# Swapping residues in a minibinder against a cofilin/tropomyosin family protein

The target was a cofilin/tropomyosin family protein from Taphrinomycotina.

Target sequence: MASESRLFSLSHDTEQLIRKFRLGGAKLGNAYISFSINKQTHAIAASAGIEQIESVDDLVDDLPDNTPRYVLLTYALQYKNDSGRKADKLALIYWIPRTASTEMATLYASAKVWFQEKCDVAKVLEIREADDLTEEFLEERLR

Starting binder: QSSSSSSAAAAAAAEEEEEEIDEIIYKLIELLAKLAEKNPKYSKVLLSLIEILYKIYQEFREEKQ

Predicted starting complex, target first:
């Protein structure tokens, strides 16, 4: 059952953007959407549309230093034992930097389960330091 | 001898304790969220608990206003 939380909301356009991202699959390649929560309204919205990336560093460069974000990510894994085979993996990056205020950290922690259900994504990856978000990390955790 | 300085010290201690309560509530919400990730069949109940804790957090913050 989808969550019917009155605390948090998604606009129709945001829901459609998430659906488009999930259904895009291999066509997207390595891509992400970054989301933030409005502190007053508790609405979750995308900062921009679907962003293509050439490397994980492009995503890391977009993460704010002191504020959390949710990042919906499609990442192409290459399986080593079957040379050339790729699998596109969908994950939610839970960016919660150690320098975030307790208020913002609490806000994002409170919405995380609800938002994961709205995204219909099984894998959530918690990142507290920018240096931890690497291609090696993704290769290990998304398998 | 006035108890005013005692009242000021009590106000400062209460303010510092509220910051600790905020951190405790945050940690509880984080733990419940992690539990929900590991136990999807209980996620609806755990989400309800998280929302209750967030409402409690909001009540504490509104009392500061």
């Amino acid at each position: 059952m989808a969550s019917e939380s009155r605390l948090f909301s998604l606009s129709h356009d945001t829901e459609q953007l998430i659906r488009k991202f999930r259904l895009g699959g291999a066509k997207l390649g390595n891509a992400y959407i970054s989301f933030s929560i409005n502190k007053q309204t508790h609405a979750i919205a995308a900062s921009a549309g679907i962003e293509q990336i050439e490397s994980v560093d492009d995503l890391v460069d977009d993460l704010p230093d002191n504020t959390p974000r949710y990042v919906l990510l499609t990442y192409a894994l290459q399986y080593k034992n079957d040379s050339g085979r790729k699998a596109d993996k969908l994950a939610l990056i839970y960016w919660i930097p150690r320098t975030a205020s307790t208020e913002m950290a609490t806000l994002y922690a409170s919405a995380k389960v609800w938002f994961q259900e709205k995204c219909d994504v099984a894998k959530v990856l918690e990142i507290r330091e920018a240096d931890d978000l690497t291609e090696e990390f993704l290769e290990e955790r998304l398998r | 001898q006035s108890s005013s300085s005692s009242s000021a010290a009590a106000a400062a201690a209460a303010e510092e304790e509220e910051e600790e309560i905020d951190e405790i509530i945050y940690k509880l919400i984080e733990l419940l969220a992690k539990l929900a990730e590991k136990n999807p069949k209980y996620s609806k109940v755990l989400l309800s608990l998280i929302e209750i804790l967030y409402k409690i957090y909001q009540e504490f913050r509104e009392e500061k206003q």

Each reported effect, like each structure, rests on a computed model of the interface rather than on measurement.

## Y57F

Predicted affinity rose with Y57F. On the binder's second helix, Y57 had rested against target T106, whereas F57 also reached T102 and E103. Removing the hydroxyl probably let the ring settle more fully against the nonpolar parts of these side chains. This variant became the baseline.

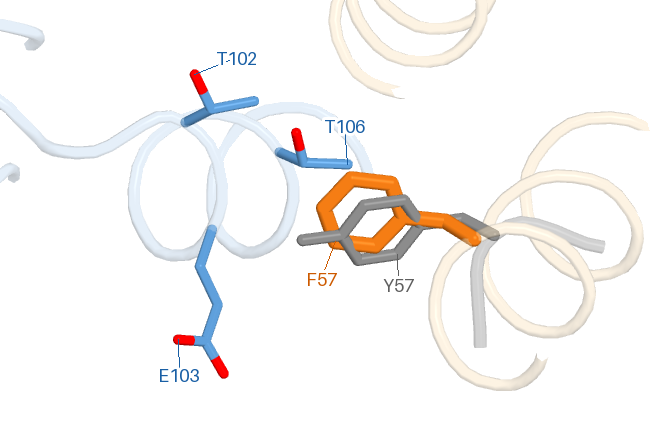
Y57F beside target T102, E103 and T106, with the old side chain gray, the new one orange and target residues blue. Only one of the repeated predictions is pictured each time, with dashes for its possible hydrogen bonds; the text follows the consensus of the predictions, so the two can differ.

## A36E + S43H

A36E + S43H left the modelled interaction about the same. Position 36, on the first helix, touched target V113 as either alanine or glutamate. On the second helix, H43 kept the serine's hydrogen bond to target E117 and also leaned against that residue. The larger side chains found no new partners, and neither was kept.

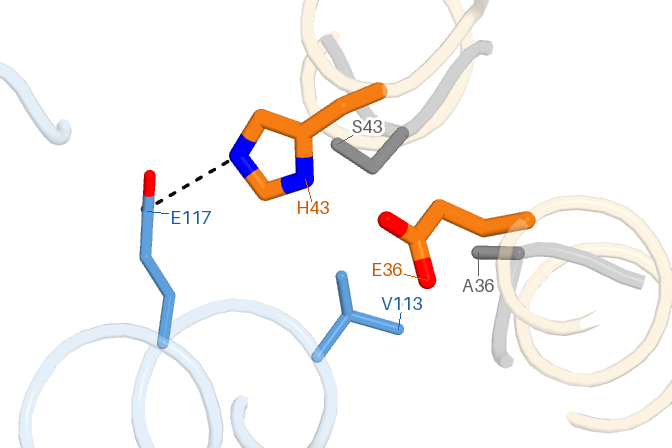
S43H and A36E with target V113 and E117.

## E37L + I50F

A large predicted loss followed E37L + I50F. The binder adopted a different pose, in which position 37 went from grazing target V124 to lying against L7, F8 and H42. I50 had contacted target S110, while F50 also met T106 and A109. Either added hydrophobe might have favored the rearrangement, so these extra contacts were no sign of a better fit.

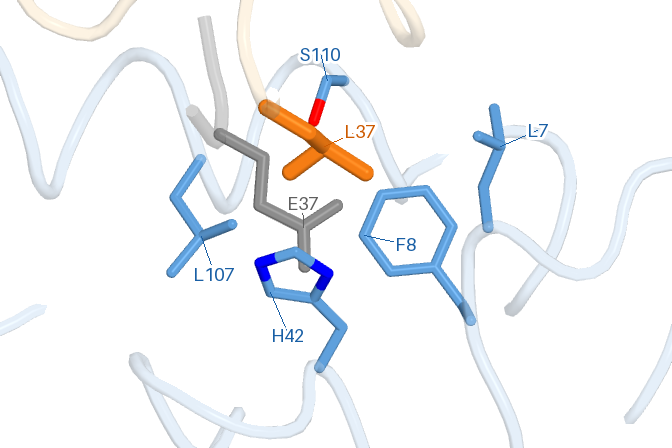
E37L with target L7, F8, H42, L107 and S110, the old binder laid onto the new pose.

## Y26K + F57G

With Y26K + F57G, predicted affinity fell sharply. Binder Y26 had covered target A105, T106 and A109; in the new pose that resulted, K26 formed a salt bridge with target E126 instead. G57 had no lasting target contact. Losing both rings probably stripped away important packing, and glycine also tends to destabilize helices, but the two swaps could not be separated.

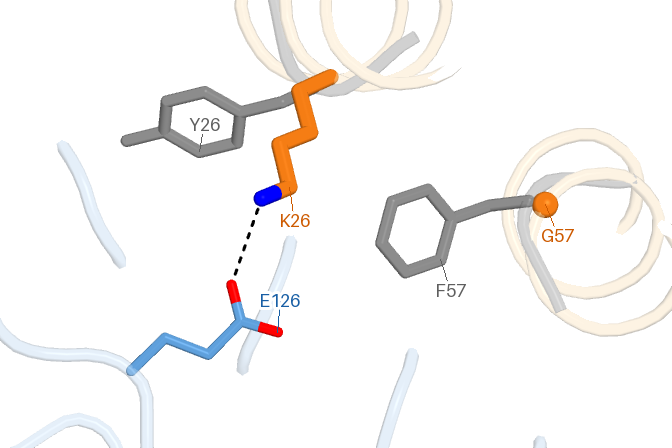
Y26K and F57G with target E126, the old binder laid onto the new pose.

## F57L

The modelled interaction became much weaker with F57L alone. Leucine held none of the ring's contacts with target T102, E103 and T106. The pose shifted, pulling binder Y26 off target A105 and A109, and binder I29 off A109. Hydrophobicity was evidently not enough: a flat ring's reach seemed to help seat both helices.

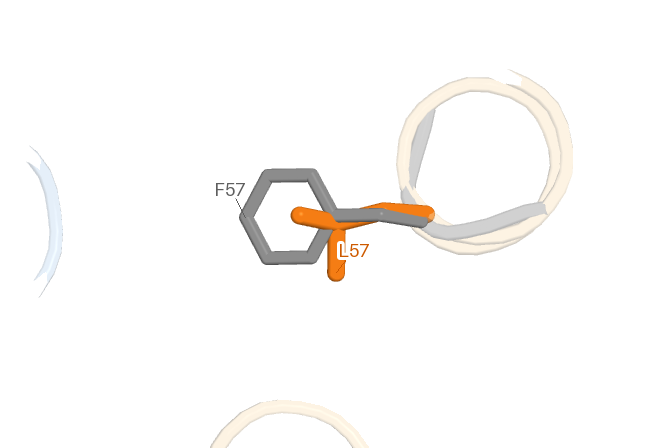
F57L, with the old binder laid onto the new pose and no target residue close enough to draw.

## D22N

D22N produced a predicted loss. Binder D22 had only brushed target T102, and the neutral asparagine sat more firmly against it. Elsewhere, however, binder E30 lost its hydrogen bond to target Y94. That may have outweighed the closer contact, though why the bond broke was unclear.

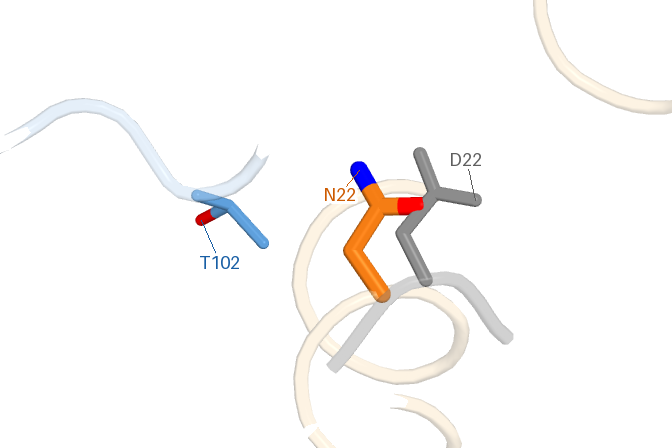
D22N beside target T102.

## E37V + F57Q

Predicted affinity dropped steeply for E37V + F57Q. Position 37 traded its faint contact with target V124 for one with W114, while Q57 failed to hold the T102, E103 and T106 patch. Binder E30 also lost its hydrogen bond to target Y94 and moved away from the like-charged E126. The result fitted a need for a ring at 57, although V37 may have contributed.

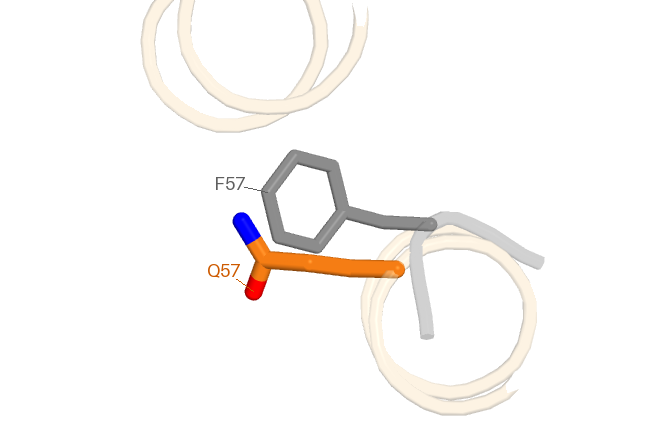
F57Q, with the old binder laid onto the new pose and no target residue near enough to show.

## L47K + E51N

L47K + E51N made the modelled interaction stronger. On the second helix, L47 had touched target W114; K47 lay along V113, W114 and E117 and formed a salt bridge with E117. Lysine plausibly suited this site because its hydrocarbon stem could cover nonpolar surface while its charged tip met the acid. N51 gave up the glutamate's hydrogen bond to target S5 but stayed against L7. Neither swap was tested alone, and both entered the baseline.

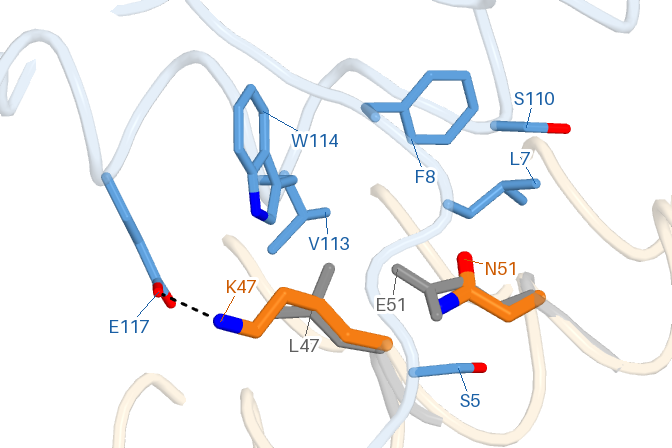
L47K and E51N with target S5, L7, F8, S110, V113, W114 and E117.

## D22S + Q58Y

D22S + Q58Y brought a large predicted loss. S22 skimmed target T102 as the aspartate had, and Y58 lost the glutamine's marginal contact with target H42. Binder E30 no longer rested against target Y94. These small changes did not explain so large a drop.

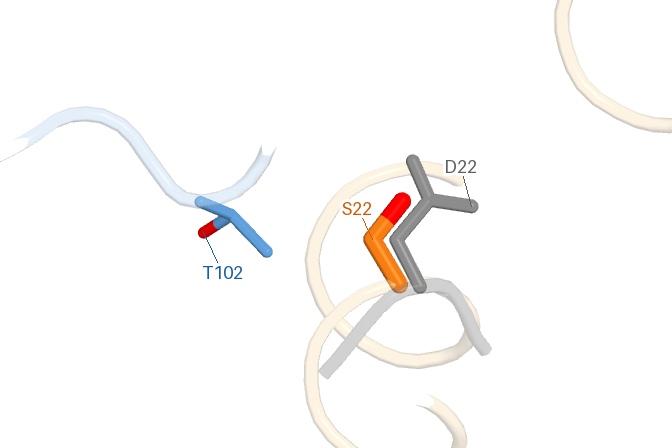
D22S next to target T102.

## K47F

K47F greatly weakened the modelled interaction. Phenylalanine still covered target V113 and W114 but lost all contact with E117, including the salt bridge. Binder E30 also lost its packing against target Y94 and its salt bridge to K112. A rigid, uncharged ring apparently could not replace lysine's flexible stem and positive tip.

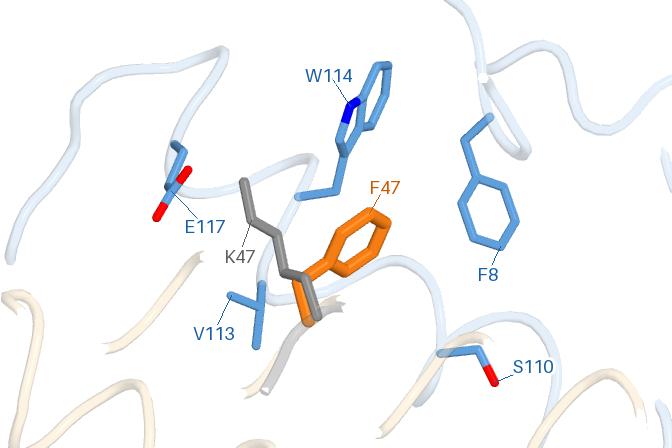
K47F among target F8, S110, V113, W114 and E117.

## L49M + E59A

Predicted affinity held roughly steady with L49M + E59A. Neither second-helix position engaged the target before or after. Binder R61 gained packing against target E103, while binder E30 lost the same contacts as in K47F, suggesting that those losses had not driven that earlier drop. The baseline stayed unchanged.

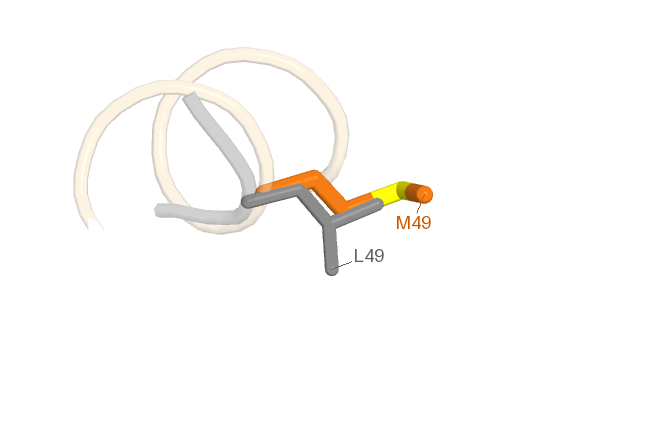
L49M, with no target residue close enough to draw.

## K55R

K55R gave no clear predicted gain or loss. Binder K55 had no persistent target contact, and arginine only grazed target L7. Exchanging one positive side chain for another at the interface's edge seemed to matter little, and lysine stayed.

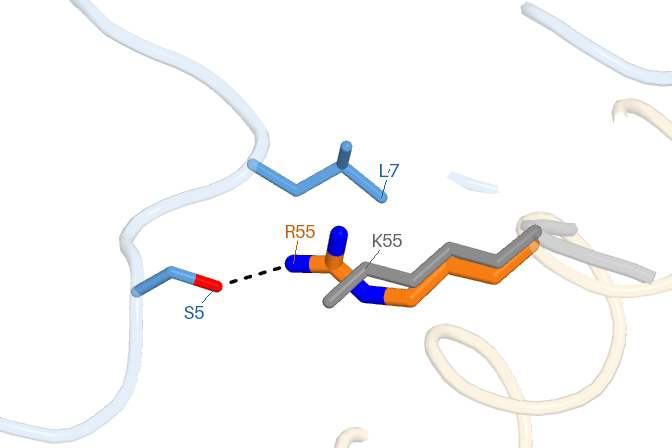
K55R near target S5 and L7.

## A33N + S43H

The modelled interaction was essentially unchanged by A33N + S43H. Binder A33 had lightly touched target A109, K112 and V113; N33 hydrogen-bonded to the A109 backbone and pressed against K112. H43 retained the hydrogen bond to target E117 and added packing there and at V113. Meanwhile, binder I29, E30 and A36 lost contacts with target S110, K112 and V113, respectively. Gains and losses may have cancelled, and the swaps were not kept.

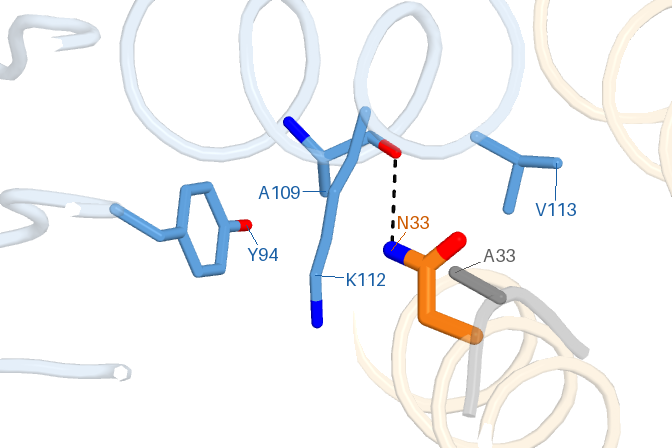
A33N with target Y94, A109, K112 and V113.

## S5I

Swapping binder S5 for isoleucine made no real difference to predicted affinity. This loop position stayed out of steady contact, so the added hydrophobe had no target surface to cover. The baseline kept serine.

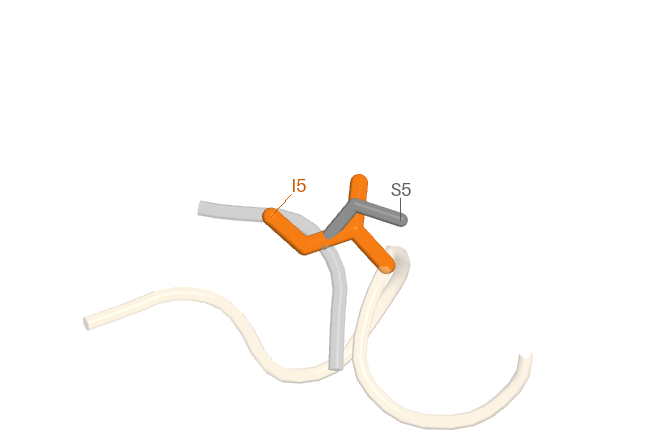
Binder S5I, with no target residue near enough to show.

## Y54F + K55R

Predicted affinity fell a long way with Y54F + K55R. F54 kept the tyrosine's contacts with target L7, T106, L107 and S110 and added F8 and H42, while R55 again grazed L7. Binder Q58 gained a hydrogen bond to target H42, and binder E30 lost its salt bridge to target K112. Because K55R alone had been neutral, Y54F was the likely cause, though the contacts did not reveal why the hydroxyl mattered.

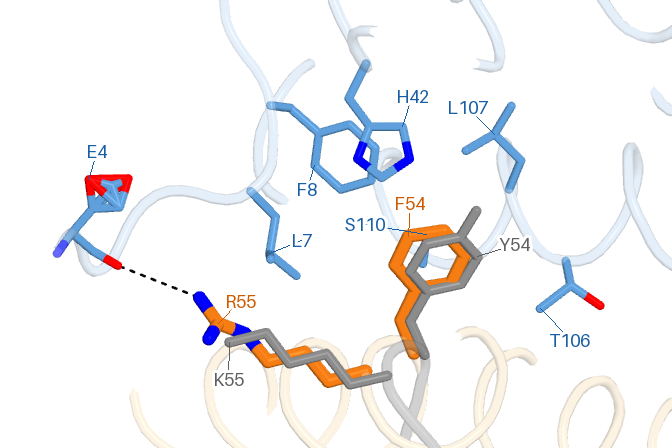
Y54F and K55R with target E4, L7, F8, H42, T106, L107 and S110.

## K47R + Y54F

For K47R + Y54F, the predicted loss was large. R47 preserved the salt bridge to target E117 and contact with W114, but no longer lay along V113 and E117. F54 exchanged target L7 for H42, and binder R61 gained packing against target E103. The recurrence of Y54F pointed again to the missing hydroxyl, leaving arginine's own effect unresolved.

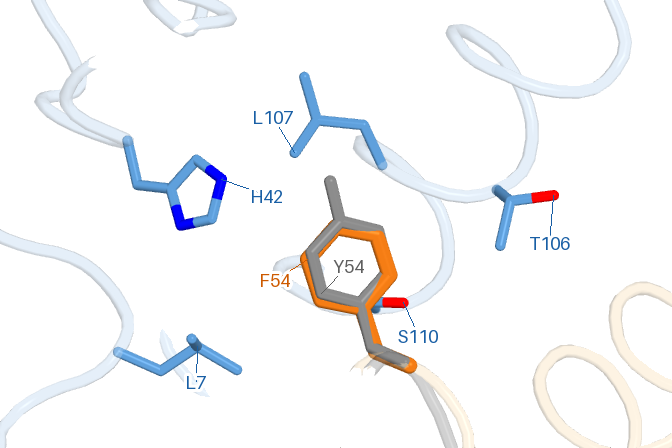
Y54F with target L7, H42, T106, L107 and S110.

## The final design

The best design carried Y57F + L47K + E51N. Its predicted affinity was far higher than the starting binder's, and its interface was modelled with confidence.

Final binder: QSSSSSSAAAAAAAEEEEEEIDEIIYKLIELLAKLAEKNPKYSKVLKSLINILYKIFQEFREEKQ

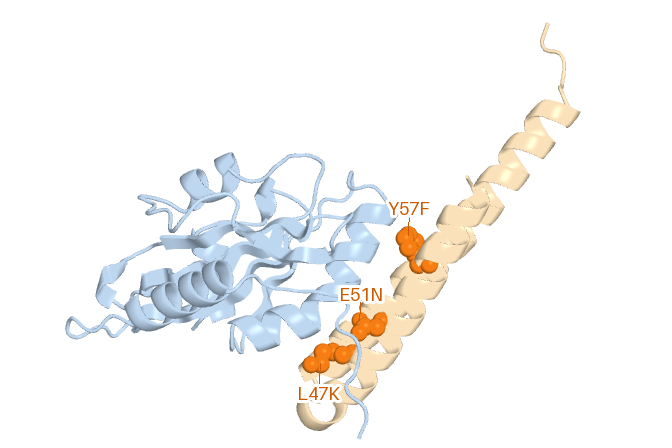
The final complex, with the target pale blue, the binder pale orange and side chains that differ from the start as orange spheres.

## What this target wants

The predictions favored a binder gripping the target helix from T102 to E117 with both of its own helices. Aromatic rings carried much of that grip: Y26 over target A105, T106 and A109, Y54 between target L7, T106, L107 and S110, and F57 over target T102, E103 and T106. The apparent preference was phenylalanine at 57 but tyrosine at 54. Binder I29, A36 and I50 supplied aliphatic packing around target A109, S110 and V113.

Polar partners surrounded this core. Position 47 favored lysine, introduced alongside N51, to span target V113 and W114 and pair with E117, which also took a hydrogen bond from binder serine or histidine at 43. Binder E30 met target Y94, K112 and R128, and binder R61 paired with target E103.

The predictions argued against nonaromatic residues at 57, phenylalanine at 47 or 54, and replacing D22 with asparagine. Hydrophobes at 37 and replacements of Y26, I50 or Q58 appeared only in unfavorable pairs, so they remained suspect. Swaps at binder positions 5, 49, 55 and 59, which had little or no target contact, offered no predicted gain.